# A nanobody interface on human spectrin beta chain, non-erythrocytic 5

The nanobody covers a surface of spectrin beta chain, non-erythrocytic 5 (SPTBN5) made of beta strands, their adjoining loops and the edge of a helix. Hydrophobic side chains lie there beside a serine-rich stretch and a few charged residues. Nothing here has been tested at the bench: structures and binding outcomes alike are computed.

Target sequence: TPTMEGSLEFKQHLLPGGRQPSSSSWDSCRGNLQGSSLSLFLDERMAAEKVASIALLDLTGARCERLRGRHGRKHTFSLRLTSGAEILFAAPSEEQAESWWRALGSTAA

Starting nanobody (VHH): DVQLVESGGGLVQPGGSLRLSCAASGFTFSSYAMGWFRQAPGKEREFIGAISWRGGSTYYAVSEKGRFTISRDNSKNTLYLQMNSLRPEDTAVYYCAAKSGFTWELPTEYDYWGQGTLVTVSS

A model of the two together, with the target as the first chain:
């Protein structure tokens, strides 16, 4: 049973080492937070079946910040990993963005 | 079983263009980030660029800026590298590779590798 799960949009803002990608755009996924790990899946069926996550993020030492409507989306937060990578997320609502922010912040700290 | 098979290599004159393909099988292609690497004789394997699983994010080595374009067609399980304005120093064996997660430049992060296709840039 995950600590939190739900639909998200995401965008890779910074690569490991803090480098900028050549291009980056928003994509959609289903997020699943368990322990200190955030798994991203292509869709709800793959998340439910736990088939081949498209990304698995270790949140140890990560920082999570609310961005509130930056980068072309309204309900946004960022996740900065110790590697220097930064992923932006957008939730379907402000309530869900706050829920994700709280869950990720308590896990990362 | 997982296979990545590069094709499209060959002899090309300086200034020419070449399009490499990488056919994937044995895994869910759309769930993997893909990368292109090359290795010239006597040199270490060099990162060219990478593309996310749906193509929403791309990343190129600084030295290749503007000349090479990575794309993918998930309906055909195929990765592409378009190379323009080729130079003799581009002569190398070109490899495609697959990893789970986000794009990355380190070869040790890639799970699957093709056997390579030779590109020779010479008159």
């Amino acid at each position: 049973t995950p600590t939190m799960e739900g639909s998200l949009e995401f965008k890779q803002h910074l690569l490991p080492g803090g480098r900028q990608p050549s291009s980056s755009s928003w994509d959609s996924c289903r997020g699943n937070l368990q322990g200190s790990s955030l798994s991203l899946f292509l869709d709800e069926r793959m998340a439910a079946e736990k088939v081949a996550s498209i990304a698995l993020l270790d949140l140890t030492g990560a920082r999570c910040e609310r961005l509130r409507g930056r980068h072309g989306r309204k309900h946004t937060f960022s996740l900065r990993l110790t590697s220097g990578a930064e992923i932006l997320f957008a939730a379907p609502s402000e309530e869900q963005a706050e829920s994700w922010w709280r869950a990720l912040g308590s896990t990362a700290a | 079983d997982v296979q990545l098979v590069e094709s499209g290599g060959g002899l090309v004159q300086p200034g020419g263009s070449l399009r490499l393909s990488c056919a994937a099988s044995g895994f869910t292609f759309s769930s993997y980030a893909m990368g292109w690497f090359r290795q010239a004789p006597g040199k270490e394997r060099e990162f060219i660029g990478a593309i996310s699983w749906r193509g929403g994010s791309t990343y190129y080595a600084v030295s290749e800026k503007g000349r090479f374009t990575i794309s993918r067609d998930n309906s055909k399980n195929t990765l592409y590298l378009q190379m323009n304005s080729l130079r003799p120093e581009d002569t190398a064996v070109y490899y495609c590779a697959a990893k789970s997660g986000f794009t990355w430049e380190l070869p040790t992060e890639y799970d699957y590798w093709g056997q390579g296709t030779l590109v020779t840039v010479s008159s």

Residues are numbered sequentially along each chain, without an antibody numbering scheme. Target residues are always labelled as such, and all others belong to the binder.

In the starting design, CDR2 pairs its backbone with target Ser22, Ser23 and Ser25, and Arg54 forms a salt bridge with target Asp27. CDR3 sets Phe102 among mostly hydrophobic side chains, while CDR1 rests on target Ala52. Each candidate is made from, and compared with, the baseline, meaning the best design up to that point.

## CDR2 and its neighbouring loops

Candidate 1 carries A50G at the base of CDR2, where alanine has no lasting contact with the target. Predicted binding improves greatly, and this becomes the baseline. Gly50 makes no contact either, but Ser57, Thr58 and Tyr60 gain hydrogen bonds to target Ser25, Ser23 and Arg19, respectively. Tyr59 loses its bond to target Arg19, and Trp104 leaves target Pro16. Removing the methyl group may let CDR2 settle closer to the serine-rich stretch.

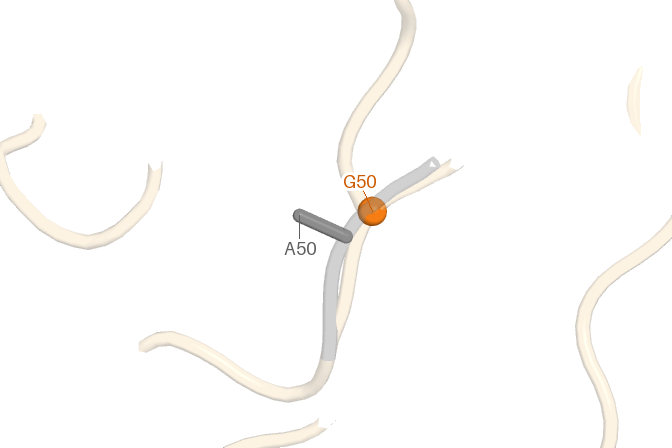
A50G, with no target residue near enough to draw; close-ups show the old side chain in gray, the new one in orange and target residues in blue. Throughout, dashed lines are the polar contacts of just the one model drawn; the discussion ignores those that don't recur across predictions.

Candidate 2 combines W53V, R54N and T58Q in CDR2. Trp53 lies against target Phe10 and Ile54, Arg54 pairs with target Asp27, and Thr58 hydrogen-bonds to target Ser22 and Ser23. Of the two designs, the baseline is predicted to bind far better. The variant cannot be placed reliably on the target. Losing aromatic surface and a charge pair together is a plausible cause, though no single substitution can be blamed.

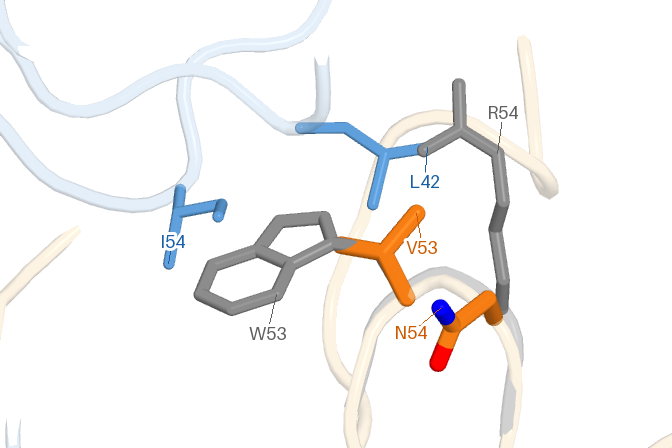
R54N and W53V, with the old binder laid onto the new pose, beside target Leu42 and Ile54.

Candidate 3 introduces F27R in CDR1, S52T in CDR2 and S100T in CDR3. Of the old residues, only Ser100 has a steady partner, target Ile54. Following these substitutions, the nanobody is predicted to bind more strongly, and all three are kept. Thr100 stays against target Ile54, Arg27 grazes target Ala52, and Thr52 has no steady contact. The added methyl at position 100 may suit its hydrophobic neighbour, but its contribution is not isolated.

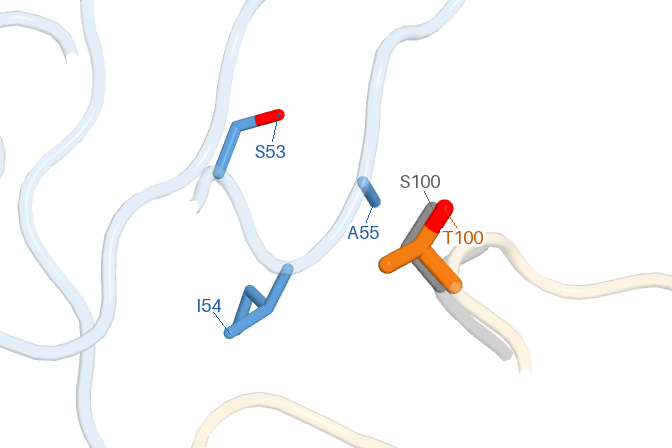
S100T beside target Ser53, Ile54 and Ala55.

Candidate 4 pairs T52S with G101D. Thr52 is not engaged with the target, whereas Gly101 in CDR3 forms a main-chain hydrogen bond with target Ile54. For this variant, computed affinity declines sharply, and the baseline stands. Asp101 only brushes target Ile54, and the bond is gone. A charged side chain probably fits poorly where two backbones meet, although T52S may also contribute.

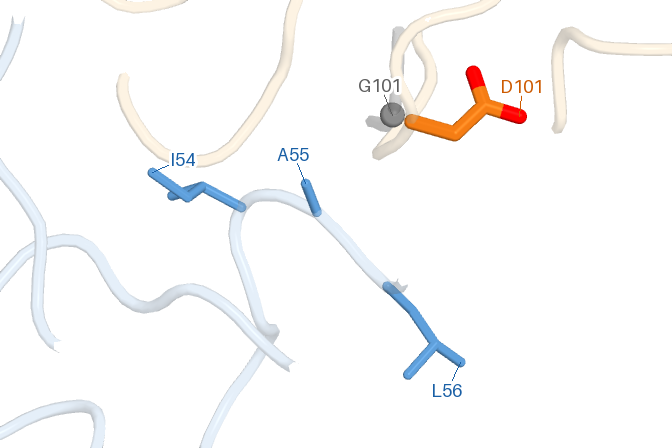
G101D beside target Ile54, Ala55 and Leu56.

## The CDR1 rim and the central contacts

Candidate 5 carries S30R and S57T. Ser30 in CDR1 skims target Leu42, while Ser57 in CDR2 rests on target Ser24 and bonds to the backbone of target Ser25. The pair is expected to weaken binding and is not retained. Arg30 packs against target Leu42 and forms a salt bridge with target Asp43, and Thr57 keeps the serine's contacts. However, Thr58 loses hydrogen bonds to target Ser23, and Arg54 no longer packs against target Asp27. Disturbance of CDR2 may outweigh the gains in CDR1.

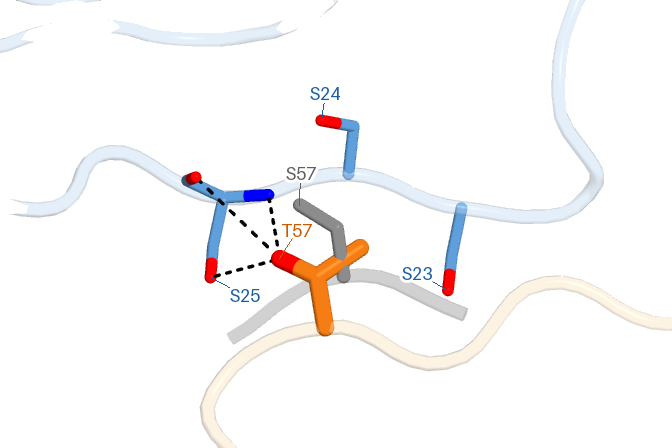
S57T beside target Ser23, Ser24 and Ser25.

Candidate 6 combines S31I, R54K and F102Q. Ser31 lightly touches the region around target Ala52, and Arg54 engages target Asp27 and the backbone of target Ser28 and Leu42. Phe102 nestles among target Phe10, Gln12, Leu40, Ala55, Leu57 and Ile87. Modelled binding suffers severely, so the baseline is kept. No dependable binding arrangement emerges. Glutamine is probably a poor filler for a largely hydrophobic pocket, and lysine cannot match arginine's spread of hydrogen bonds, but the effects are not separable.

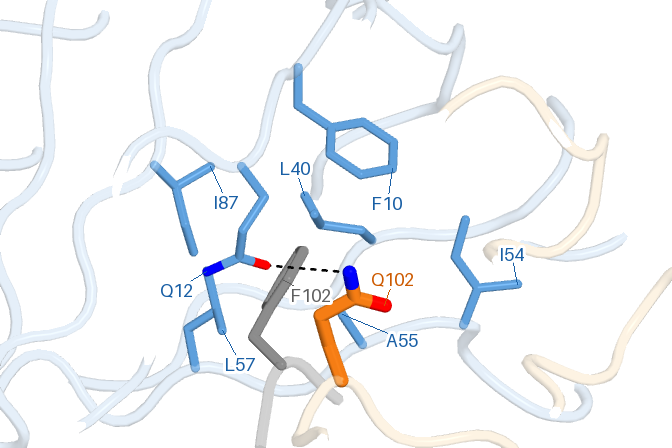
F102Q among target Phe10, Gln12, Leu40, Ile54, Ala55, Leu57 and Ile87.

Candidate 7 makes S30R alone, replacing the serine that skims target Leu42. Between baseline and variant, the prediction slightly favors the variant, which is carried forward. Arg30 again lies along target Leu42 and pairs with target Asp43, a setting that seems to suit a long chain with a positive tip. The comparison points to S57T as the liability in candidate 5, at least in that background.

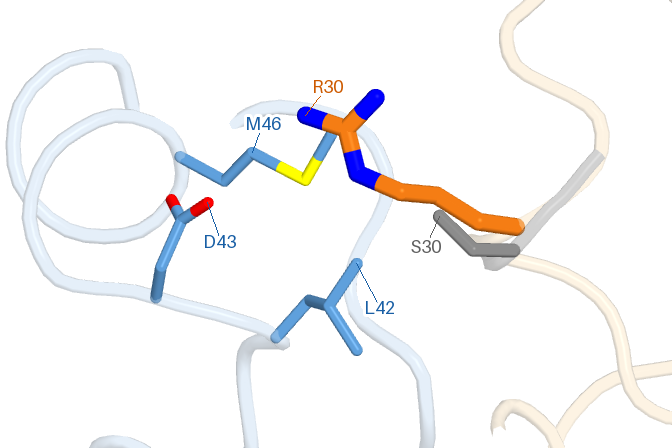
S30R beside target Leu42, Asp43 and Met46.

Candidate 8 alters CDR3 with T100Y, G101Y and W104H. Thr100 and the Gly101 backbone both meet target Ile54, and Trp104 hydrogen-bonds to target Gln12. After these substitutions, the nanobody is predicted to bind far more weakly, and none is kept. Its position on the target is too uncertain to assign contacts. Adjacent tyrosines may be too bulky for a segment that approaches the target so closely.

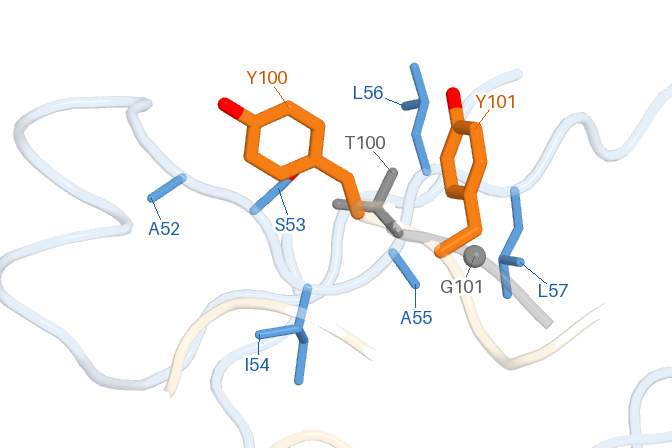
T100Y and G101Y beside the target stretch from Ala52 to Leu57.

Candidate 9 joins R27V to G101I. Arg27 grazes target Ala52, and Gly101 bonds to the backbone of target Ile54. The variant's predicted affinity falls steeply, leaving the baseline in place. Again the complex has no reliable geometry. Aspartate, tyrosine and isoleucine at position 101 all accompany large losses, which suggests little room for a side chain, although each comes with other substitutions.

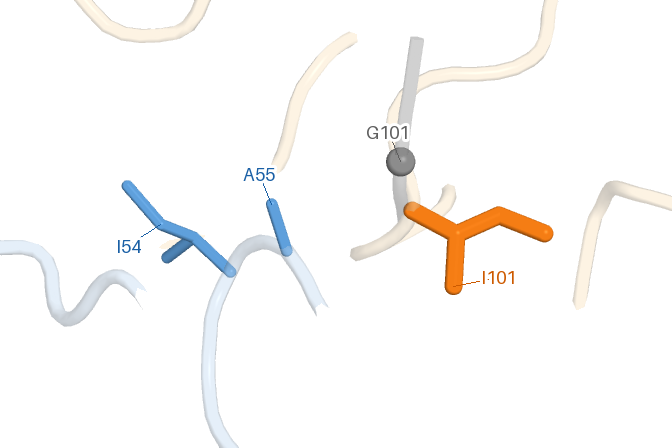
G101I beside target Ile54 and Ala55.

## The serine-rich stretch and the helix edge

Candidate 10 combines the reversions R27F and T52S with S57T. Arg27 lies at the fringe of target Ala52, Thr52 has no steady partner, and Ser57 bonds to the backbone of target Ser25. The set is expected to strengthen binding slightly and enters the baseline. Thr57 now packs against target Pro21 and hydrogen-bonds to target Ser24, while Ser31 gains a bond to the backbone of target Ala52. Neither restored residue holds a contact. Given candidate 5, the effect of Thr57 appears to depend on its surroundings, perhaps on the size of nearby residue 52.

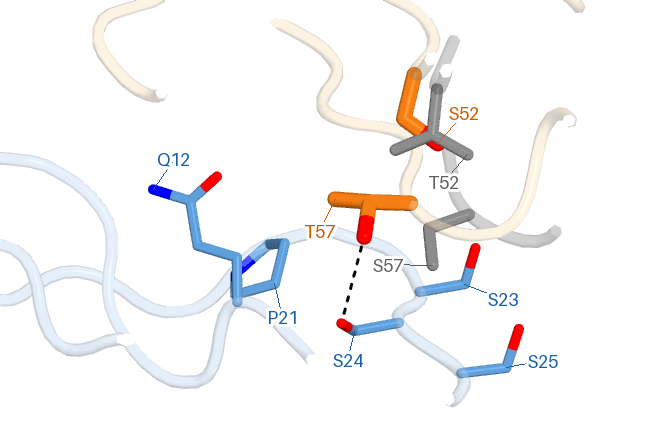
S57T and T52S with target Gln12, Pro21, Ser23, Ser24 and Ser25.

Candidate 11 carries T28L in CDR1 and T103S in CDR3, whose threonines rest on target Ala52 and Pro16, respectively. Predicted binding is essentially unaffected, and the baseline stays. Leu28 reaches target Met46 on the helix, while Ser103 only brushes target Pro16. Trp104 gains packing with target Leu15, and Ser31 trades target Ala52 for target Leu42. The gains and losses may cancel.

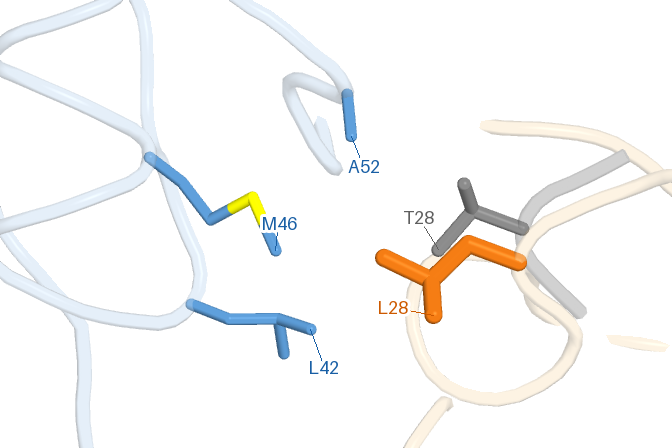
T28L beside target Leu42, Met46 and Ala52.

Candidate 12 makes M34V at a CDR1 position with no persistent target contact. Neither design is predicted to be the clearly better binder, so methionine remains. Val34 also stays clear of the target, and added packing between Arg54 and target Leu42 brings no evident benefit.

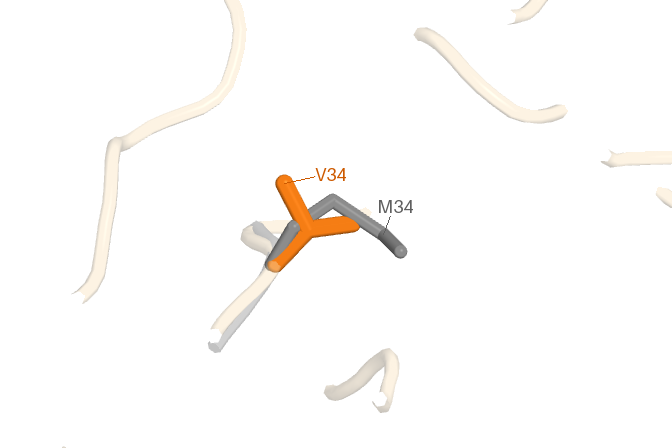
M34V, with no target residue close enough to be shown.

Candidate 13 pairs T28Y with R54V. Thr28 lies on target Ala52, and Arg54 holds its salt bridge to target Asp27 and its bonds to the backbone of target Ser28 and Leu42. Following the change, modelled binding is weaker, and the candidate is dropped. Tyr28 spreads over target Met46, Val51 and Ala52. Val54 still touches target Asp27 but supplies none of arginine's polar interactions, which is the likelier source of the loss.

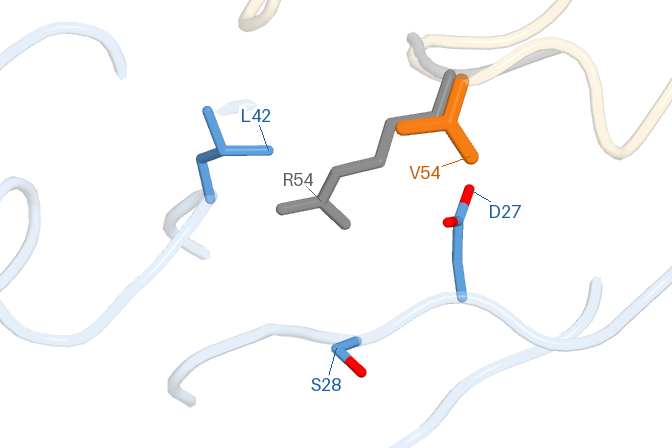
R54V beside target Asp27, Ser28 and Leu42.

Candidate 14 combines T28L and T103S with the framework substitution E64V. The threonines contact target Ala52 and Pro16, while Glu64 has no steady partner on the target. For this variant, computed affinity improves, and all three substitutions are retained. Leu28 again meets target Met46, Ser103 skims target Pro16, and Ser31 loses its bond to target Ala52. Only E64V distinguishes this design from candidate 11, so it accounts for the gain in this background. Val64 does not engage the target, and the contacts do not explain its effect.

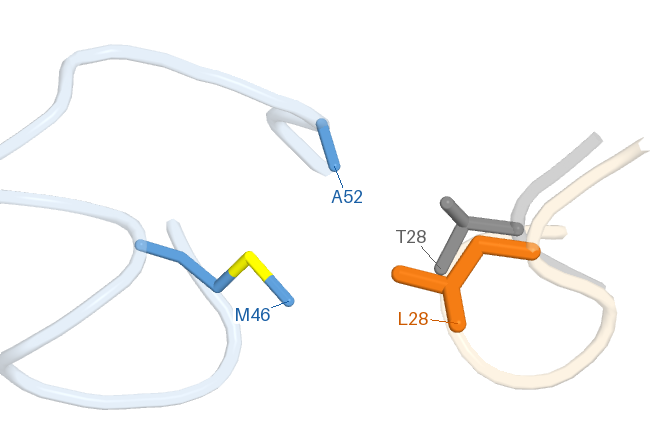
T28L beside target Met46 and Ala52.

## The hydrophobic patch and the periphery

Candidate 15 makes W53I in CDR2, where tryptophan covers target Phe10 and Ile54. The substitution is expected to leave binding about the same and is not adopted. Ile53 keeps only target Ile54. Leu28 parts from target Met46, and Arg54 loses its bond to target Leu42, against which Ser31 now packs. A smaller hydrophobic side chain apparently suffices here.

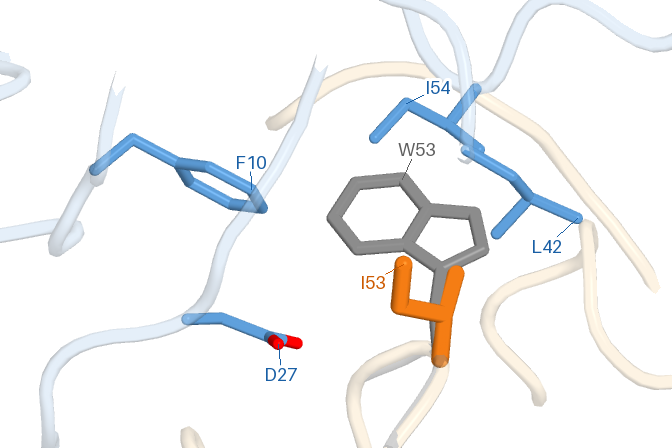
W53I with target Phe10, Asp27, Leu42 and Ile54.

Candidate 16 applies M34V to the present baseline, where Met34 still has no steady target contact. Predicted binding is again little affected, and the baseline is unchanged. No contacts shift, consistent with a position that usually points into the nanobody's own core.

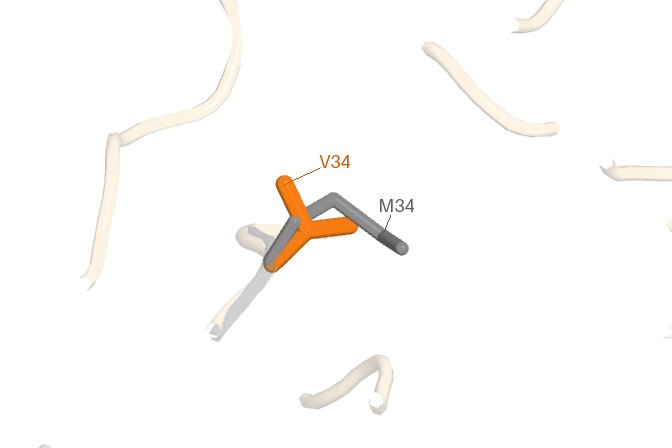
M34V, with no target residue within drawing range.

Candidate 17 combines L28I, M34V and S52A. Only Leu28 among the old residues engages the target, at target Met46. The prediction rates baseline and variant about equally, so the baseline stays. Ile28 lightly touches target Met46 and Ala52, and the other new residues have no steady contacts. Close packing at this edge seems to matter little.

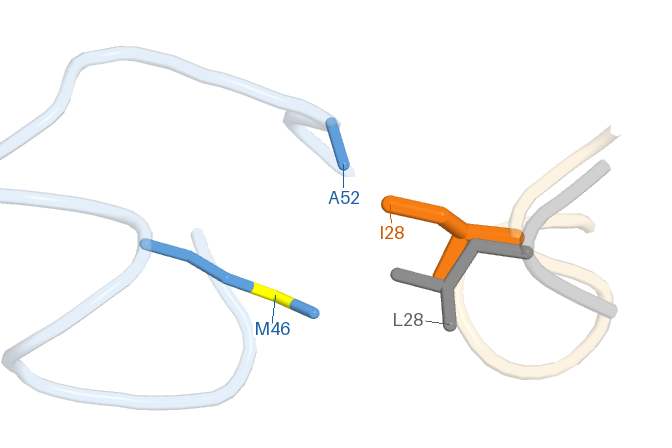
L28I beside target Met46 and Ala52.

Candidate 18 makes T108S, at a CDR3 position with no lasting target contact. After the substitution, the nanobody is predicted to bind about as strongly as before, and threonine is kept. Ser108 likewise has no partner, and new packing of Tyr59 against target Pro21 appears to add little.

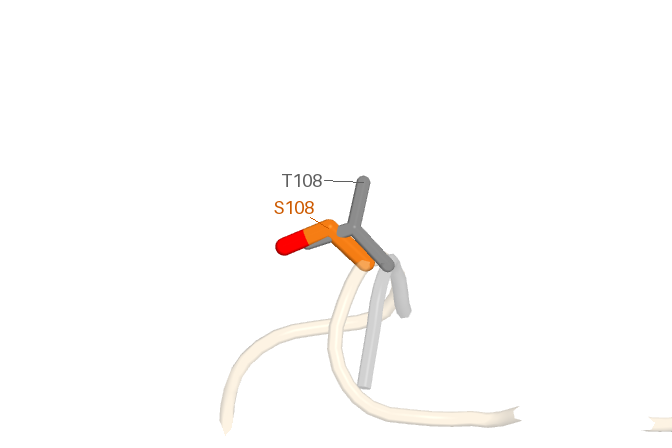
T108S, with no target residue near enough to appear.

## The interface as a whole

The best design overall is candidate 14, which is predicted to bind far better than the starting nanobody. It carries T28L, S30R, A50G, S57T, E64V, S100T and T103S.

Final sequence: DVQLVESGGGLVQPGGSLRLSCAASGFLFRSYAMGWFRQAPGKEREFIGGISWRGGTTYYAVSVKGRFTISRDNSKNTLYLQMNSLRPEDTAVYYCAAKTGFSWELPTEYDYWGQGTLVTVSS

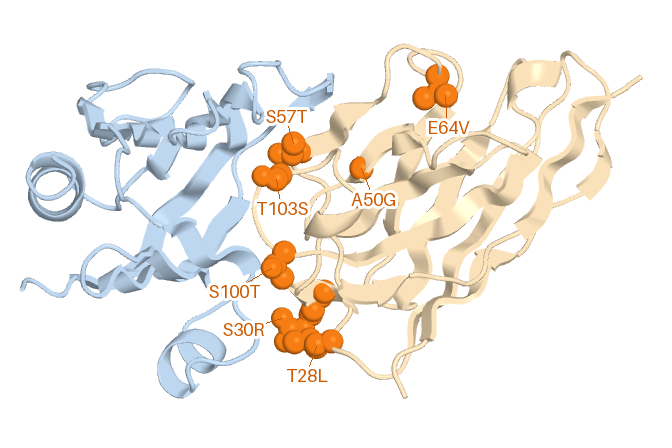
The final complex, with the target in pale blue, the binder in pale orange and side chains that differ from the start as orange spheres.

In CDR3, the predictions favor glycine at position 101, bonded to the backbone of target Ile54, and phenylalanine at 102, filling the pocket lined by target Phe10, Leu40, Ala55, Leu57 and Ile87. Around them, the best design keeps a small residue at 100, Trp104 against target Gln12 and Leu15, and Glu105 paired with target Arg19.

In CDR2, they favor Gly50 and a backbone that runs closely along target Ser22 to Ser25. Position 54 is best served by arginine, which reaches both target Asp27 and the nearby target backbone. Position 53 accepts either tryptophan or isoleucine, and the choice of serine or threonine at 57 appears to depend on context. At the rim, Arg30 gives a slight predicted gain, though the final model retains its packing on target Leu42 without the salt bridge. Val64 is favored despite having no steady target contact, and positions 28, 34, 52 and 108 tolerate modest changes.

The predictions argue against any side chain at 101, a polar residue at 102 and replacement of Arg54, with the caution that each of these is seen only alongside other substitutions. They favor preserving these central interactions over adding contacts at the edge.